Engineer: The target is a DUF6593 domain-containing protein from Fusarium.

Target sequence: MEKLLNKVLYGSSSPQGSSSNGSQVFTIRPHPQDDNLLSILPSNAPKESPPLYTIYKRPSSSSLLMHRGPATPENIIASAKMHLSTSRIDMSVFNQPMVIKNSSMTGSWGFQTNMGKFKWKVNQITGTGFELYDQNANKVAKYGSAGWTRFGEKEVSVYVQGDEFFVVMVLFSAVVSKELKKIIDEVVGEVAGAVVGA

Starting minibinder sequence: SNSLEGLSPEEQDRQIDAYDAYVEREVDAVLARVAAADDAGGIAIFFAALLRAHGEGDTGLHARLARKYYLWLKERAQ

A model of the two together, with the target as the first chain:
Amino acid sequence: MEKLLNKVLYGSSSPQGSSSNGSQVFTIRPHPQDDNLLSILPSNAPKESPPLYTIYKRPSSSSLLMHRGPATPENIIASAKMHLSTSRIDMSVFNQPMVIKNSSMTGSWGFQTNMGKFKWKVNQITGTGFELYDQNANKVAKYGSAGWTRFGEKEVSVYVQGDEFFVVMVLFSAVVSKELKKIIDEVVGEVAGAVVGA
Amino acid sequence: SNSLEGLSPEEQDRQIDAYDAYVEREVDAVLARVAAADDAGGIAIFFAALLRAHGEGDTGLHARLARKYYLWLKERAQ
Repeated sequence: MEKLLNKVLYGSSSPQGSSSNGSQVFTIRPHPQDDNLLSILPSNAPKESPPLYTIYKRPSSSSLLMHRGPATPENIIASAKMHLSTSRIDMSVFNQPMVIKNSSMTGSWGFQTNMGKFKWKVNQITGTGFELYDQNANKVAKYGSAGWTRFGEKEVSVYVQGDEFFVVMVLFSAVVSKELKKIIDEVVGEVAGAVVGA
Repeated sequence: SNSLEGLSPEEQDRQIDAYDAYVEREVDAVLARVAAADDAGGIAIFFAALLRAHGEGDTGLHARLARKYYLWLKERAQ
């Protein structure tokens, strides 16, 4: 099943992760001096390597920008706007718009693309991290901690080969969904505490 | 949860969609009552709805109401 999807998903050359045998692994690393800046590298890249992508968070406008390489305006390849009230993310990847919605029942994050429907689900075995499923319920990616890292690093494993659009879509949708989830959890905790305390 | 256990993927999606629609309707009903009330009445309406959702274990509704209440409060603080 996954090998057939690899052939169907291939359209052009894709960015390389740390693996050469059909899976790609990326590390998402917070910048030590700027909490709003994330660097994305292949997981096997030297620590000092220039980033393959960067993501810049803009909390004041509830938005994120993704860049090919350094975080400068000319490098922008994706953008997202988070809507706390509706649990909606308006995301654009290479000027292709899509909407990510959170399910109130399951906590999953679903979105429709020209390649079909995708859904990030919480890993049911561990209760942590996210796994990305395509329209046929095939697992195509995983987002989570890279073992026992202590610096907020995350790892994304992409189990199928895809073009740069697919890789960017996977990476960015994981980051923006987790960011909105973090905000939701903080707000729910604050309100729950205030209601009980009153 | 028991509501999704043993269902096909299509049946699970249908149940998820139905619950999400239920949450939207309940939130809209609360917001309508809050819009018809003064600020003290709005707080009381939100608190009653939040406490009920919490007491019934309706975590999806509780979380959505909590976000609406938070944003409603922030709007009034400006």

Analyst: All structures and binding effects here are computed, not measured.

Engineer: The first mutant is F47->E + K68->N. Binder F47, in helix 3, rests on target V195, while K68, in helix 4, hydrogen-bonds to target S85. Is this a worse binder than the start?

Analyst: No, it is predicted to bind far better and becomes the template. N68 bonds to the backbone of S85, E47 only grazes V195, and the binder loses a salt bridge to target K119 and some packing on target V191. These contacts don't explain the gain, and neither swap can be credited alone.

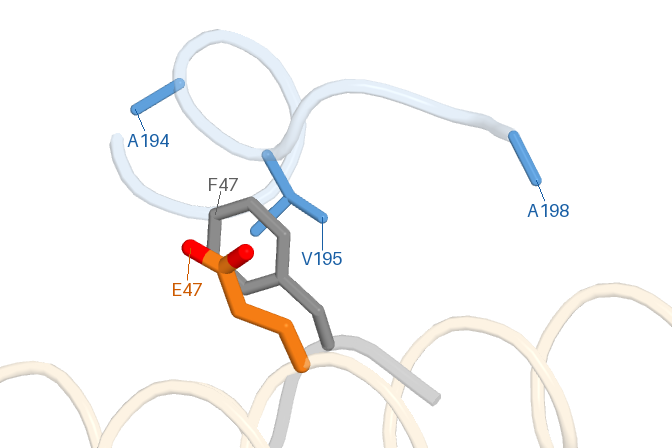
F47->E near target A194, V195 and A198, with the old side chain gray, the new one orange and target residues blue. Throughout, dashed lines are the polar contacts of just the one model drawn; only those that persist from model to model count as bonds in the text.

Engineer: Binder R64, in helix 4, bonds to the backbone of target S85 and leans on T86. Does R64->Q bind less well than the template?

Analyst: Yes, less well in the prediction. Glutamine keeps the hydrogen bond but loses T86, so arginine's reach probably helps against this loop.

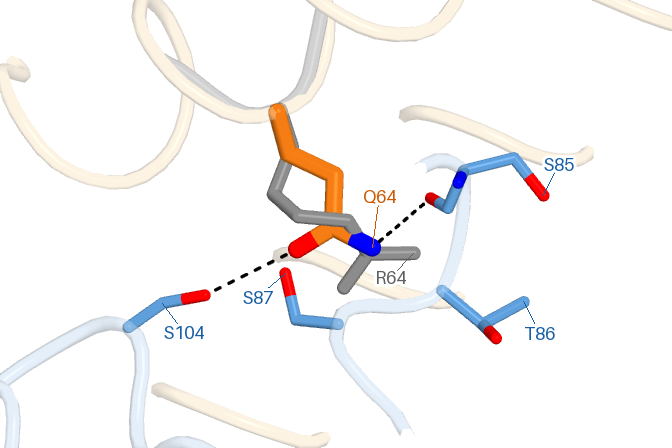
R64->Q beside target S85, T86, S87 and S104.

Engineer: Binder D20, in helix 2, hydrogen-bonds to target S103 and the backbone of S104 and M105. True or false: D20->L strengthens binding.

Analyst: False; predicted binding is far weaker, with no reliable placement of the binder. Leucine cannot accept the hydrogen bonds that likely anchor this target loop.

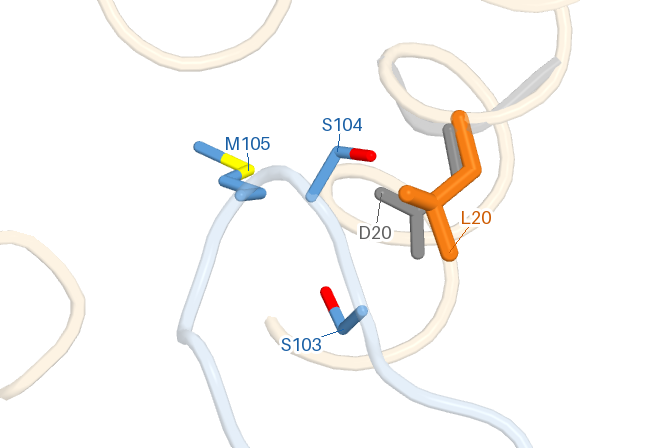
D20->L laid onto the earlier design's pose, by target S103, S104 and M105.

Engineer: Binder V23, in helix 2, touches target S104, and A66, in helix 4, meets target V188 and V191. What is expected from V23->A + A66->V?

Analyst: Probably much weaker binding, and the complex's arrangement is uncertain. Valine may crowd the target helix, or alanine may leave S104 unsupported; the effects can't be separated.

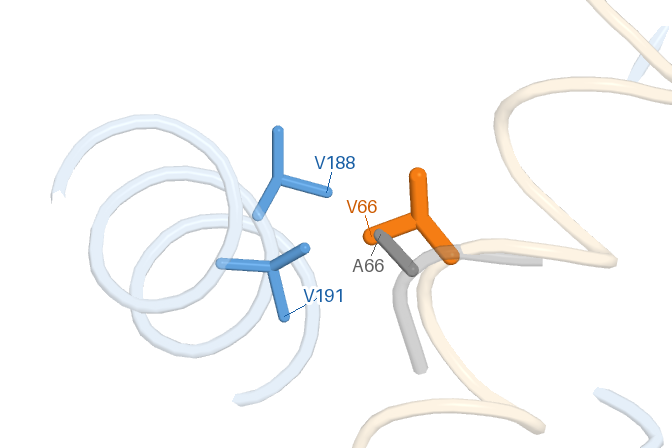
A66->V facing target V188 and V191.

Engineer: Binder Y19, in helix 2, lies against target S104 and M105. Is the binder worse after Y19->N?

Analyst: Yes, it is modelled as far worse. Asparagine retains M105 but loses S104, suggesting that the broad ring covers this loop better.

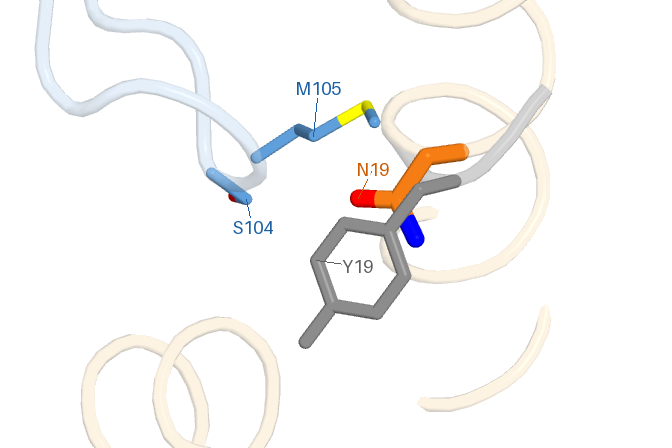
Y19->N beside target S104 and M105.

Engineer: In binder helix 4, Y70 contacts target V187 and V191, and L71 contacts target L84 and S85. Does Y70->L + L71->N bind less well?

Analyst: Yes, much less well, by prediction. L70 keeps only V187, and N71 just brushes S85. Lost hydrophobic coverage is the likely cost.

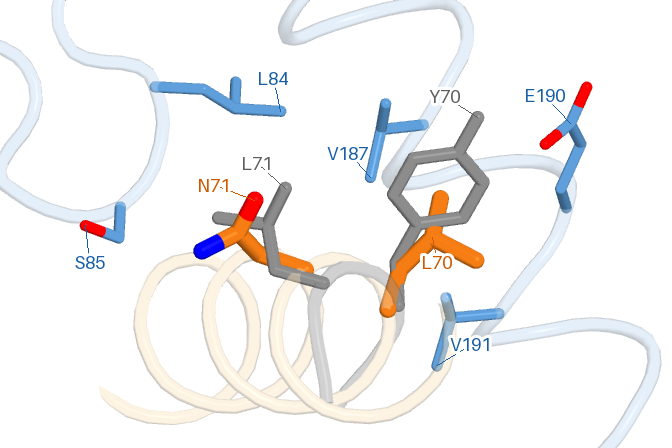
Y70->L + L71->N near target L84, S85, V187 and V191.

Engineer: In binder helix 4, G60 grazes target S104, while R64 holds target S85 and T86. True or false: G60->I + R64->Q strengthens binding.

Analyst: False; computed binding weakens. I60 packs against S104, Q64 only skims target S87 and S104, and the binder shifts. Its E24 gains salt bridges to target R88 and K101, which apparently don't repay the lost arginine contacts and packing elsewhere.

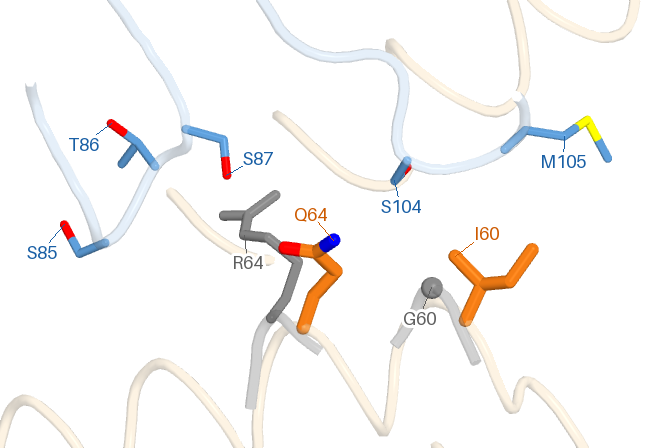
G60->I + R64->Q near target S85, T86, S87 and S104.

Engineer: Binder I16, in helix 2, rests on target M105 and T106. Binder R67, in helix 4, lies against target L84 and I184, bonding to S87 and the L84 backbone. What should I16->S + R67->W do?

Analyst: Probably weaken binding greatly; no dependable pose emerges. Serine offers less nonpolar surface and tryptophan lacks arginine's bonding geometry, so either could contribute.

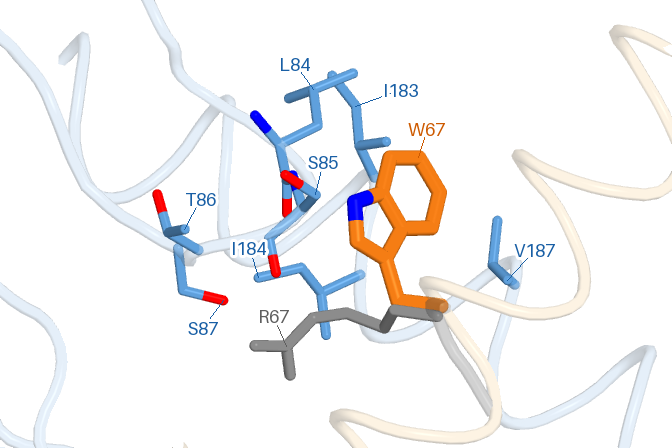
R67->W among target L84, S87, I183 and I184.

Engineer: Binder S3, in helix 1, scarcely reaches target M105. Does S3->R make a worse binder?

Analyst: No, predicted binding is about the same, and the template stays. Arginine settles against M105, but this extra contact seems to add little.

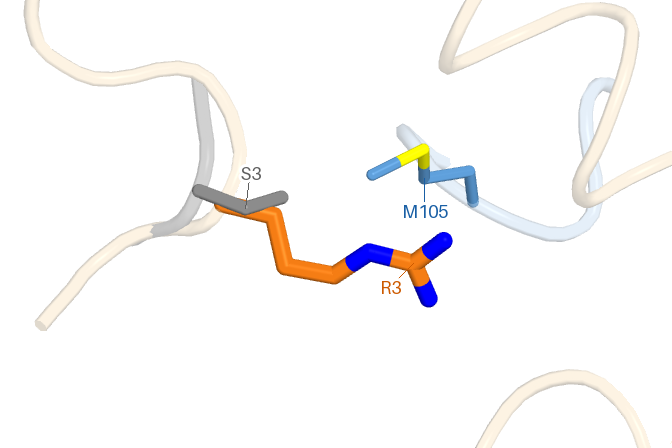
S3->R beside target M105.

Engineer: Binder I16 touches target M105 and T106, and binder L71 touches target L84 and S85. Does I16->V + L71->Y bind less well?

Analyst: Yes, it is predicted to. V16 keeps both partners, Y71 trades S85 for target V187, and binder R67 stops packing against L84. Either the smaller valine or the bulkier ring could be responsible.

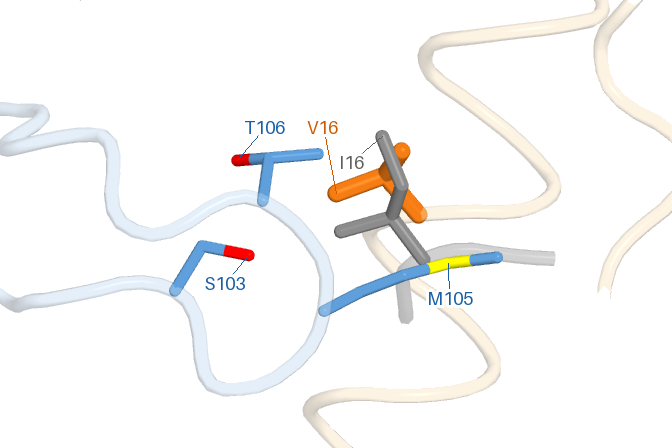
I16->V near target S103, M105 and T106.

Engineer: Binder H62, in helix 4, lightly brushes target V188 and A192. True or false: H62->F strengthens binding.

Analyst: True, predicted binding improves greatly, and this mutant becomes the template. F62 nestles against target V188, A192 and V196, and binder L51 also reaches V196. A nonpolar ring probably suits this hydrophobic helix face better than polar histidine does.

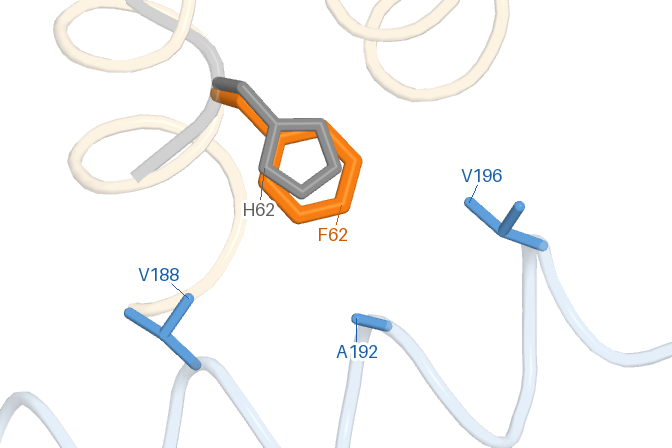
H62->F facing target V188, A192 and V196.

Engineer: Binder Y19 still covers target S104 and M105. What is the expected outcome of Y19->Q?

Analyst: Probably much diminished binding. Like asparagine, glutamine keeps only M105, so a longer amide appears no substitute for the ring.

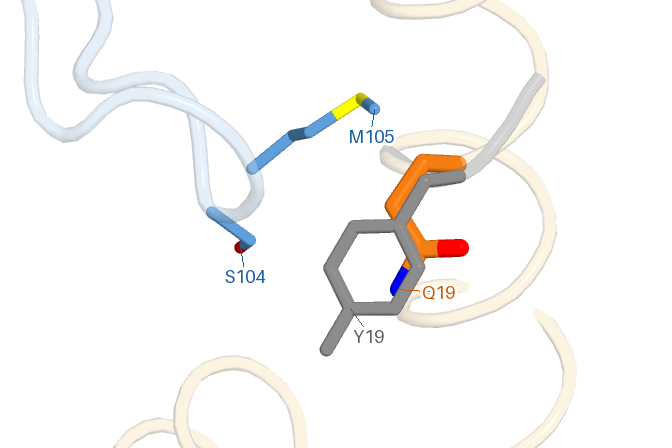
Y19->Q beside target S104 and M105.

Engineer: In this template, binder Y70 rests on target V187. Is the binder worse after Y70->L alone?

Analyst: Yes, it is computed to be worse. Leucine still meets V187, so the contacts don't explain the drop, though its smaller surface may matter.

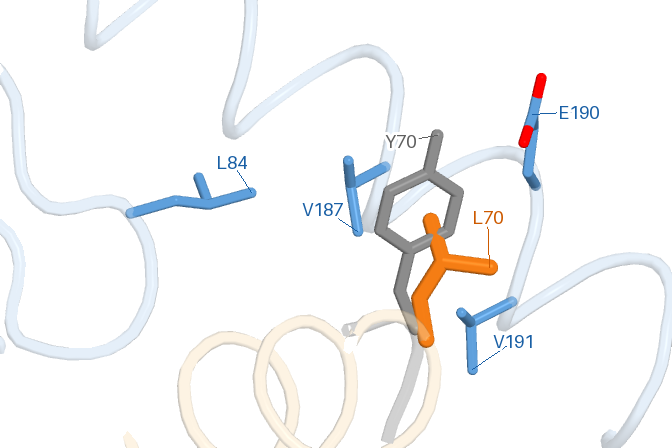
Y70->L near target L84, V187, E190 and V191.

Engineer: Binder G60 skims target S104, and binder R64 engages target S85 and T86. Does G60->E + R64->K bind less well?

Analyst: Yes, far less well in the prediction. E60 presses on S104, which binder V23 loses, and K64 makes only glancing contacts, without the backbone bond. Positive charge alone may not replace arginine, though glutamate could also be at fault.

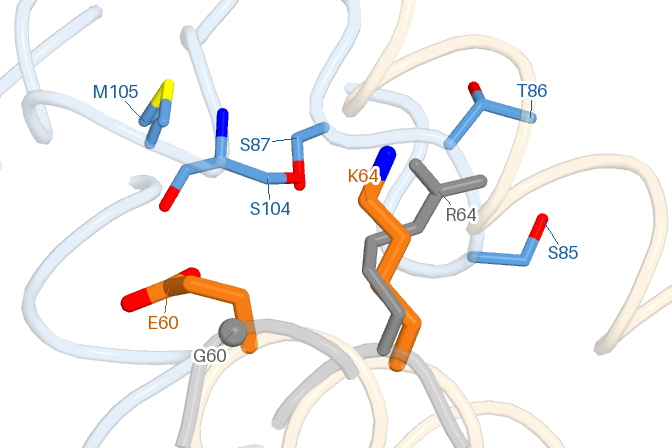
G60->E + R64->K near target S85, T86, S87 and S104.

Engineer: Binder Y69, in helix 4, leans on target V195. True or false: Y69->V strengthens binding.

Analyst: False; modelled binding gets weaker. V69 contacts target V191 instead, while binder E47 loses V195 and binder L51 loses target V196. The ring may help seat this end of the target helix.

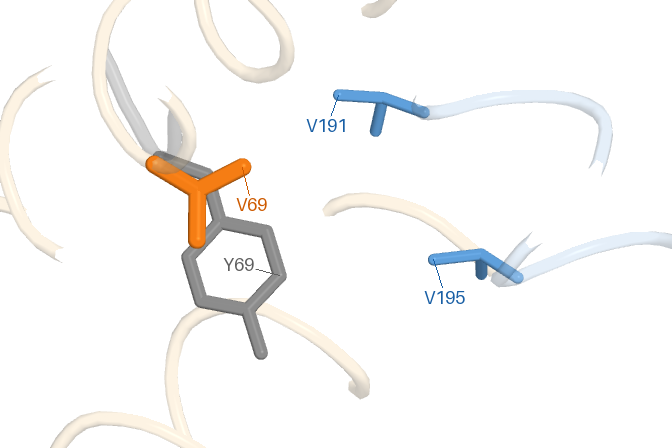
Y69->V beside target V191 and V195.

Engineer: What is expected if that same tyrosine on target V195 undergoes Y69->L?

Analyst: Probably diminished binding. Leucine hardly reaches target V191, and binder E47 again loses V195. Hydrophobicity without tyrosine's reach seems insufficient.

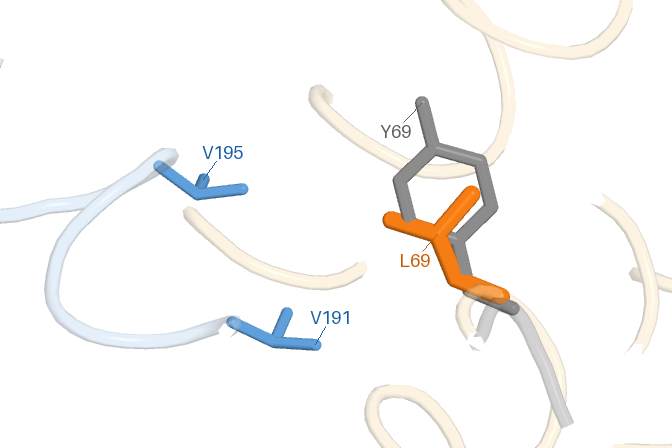
Y69->L beside target V191 and V195.

Engineer: Binder D20 still bonds to target S103, S104 and M105. Does D20->L make the present template a worse binder?

Analyst: Yes, far worse by prediction, again without a trustworthy pose. The packing around binder F62 apparently cannot compensate for those hydrogen bonds.

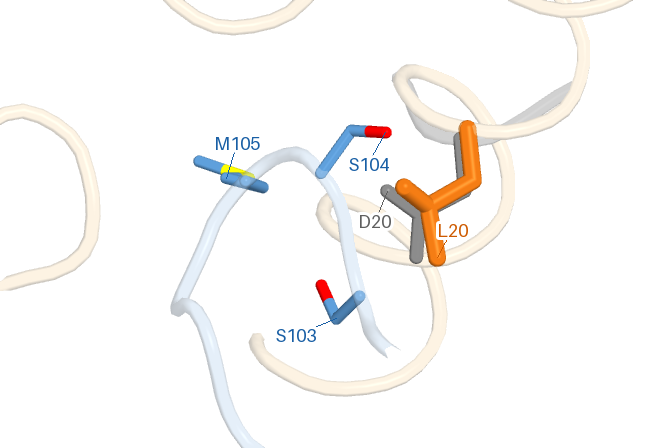
D20->L laid onto the earlier design's pose, by target S103, S104 and M105.

Engineer: Binder R67 lies along target L84 and I184, bonding to S87 and the L84 backbone. Does R67->W alone bind less well?

Analyst: Yes, predicted binding falls sharply. Tryptophan touches target L84, I183 and I184 but makes neither hydrogen bond, suggesting that extra packing cannot replace them.

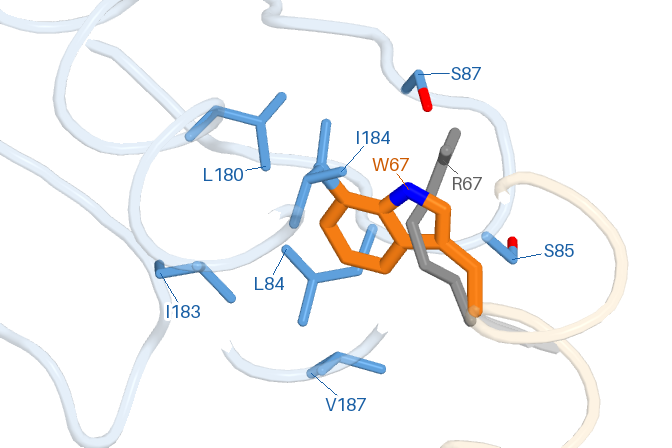
R67->W among target L84, S87, I183 and I184.

Engineer: Which design is best overall?

Analyst: The one carrying F47->E + H62->F + K68->N. It is predicted to bind far better than the start, with a confidently modelled interface.

Final sequence: SNSLEGLSPEEQDRQIDAYDAYVEREVDAVLARVAAADDAGGIAIFEAALLRAHGEGDTGLFARLARNYYLWLKERAQ

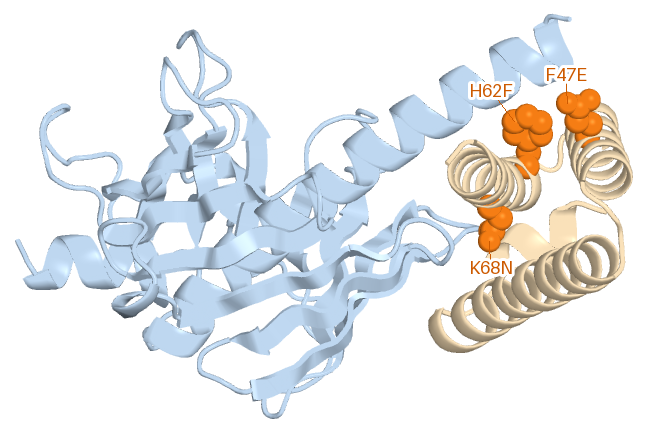
The final complex, with the target pale blue, the binder pale orange and side chains that differ from the start as orange spheres.

Engineer: What does this target want from a binder?

Analyst: The predictions favor hydrogen bonds to its loops and nonpolar cover for its helix. At target loop S103 to T106, they favor aspartate at binder position 20 and tyrosine at 19, with binder I16 and V23 packing alongside. At target L84 to S87, they favor arginines at 64 and 67, which combine reach with backbone bonding. Along the target helix from V187 to V196, they favor aromatic rings: binder F62, Y69 and Y70. Binder E47 and N68 are supported only as a pair, and the case for keeping I16, V23, G60, A66 and L71 rests on combined swaps.

They disfavor trading the hydrogen bonds at binder positions 20 and 67 for hydrophobic bulk, shortening R64, or replacing the interface tyrosines with smaller side chains.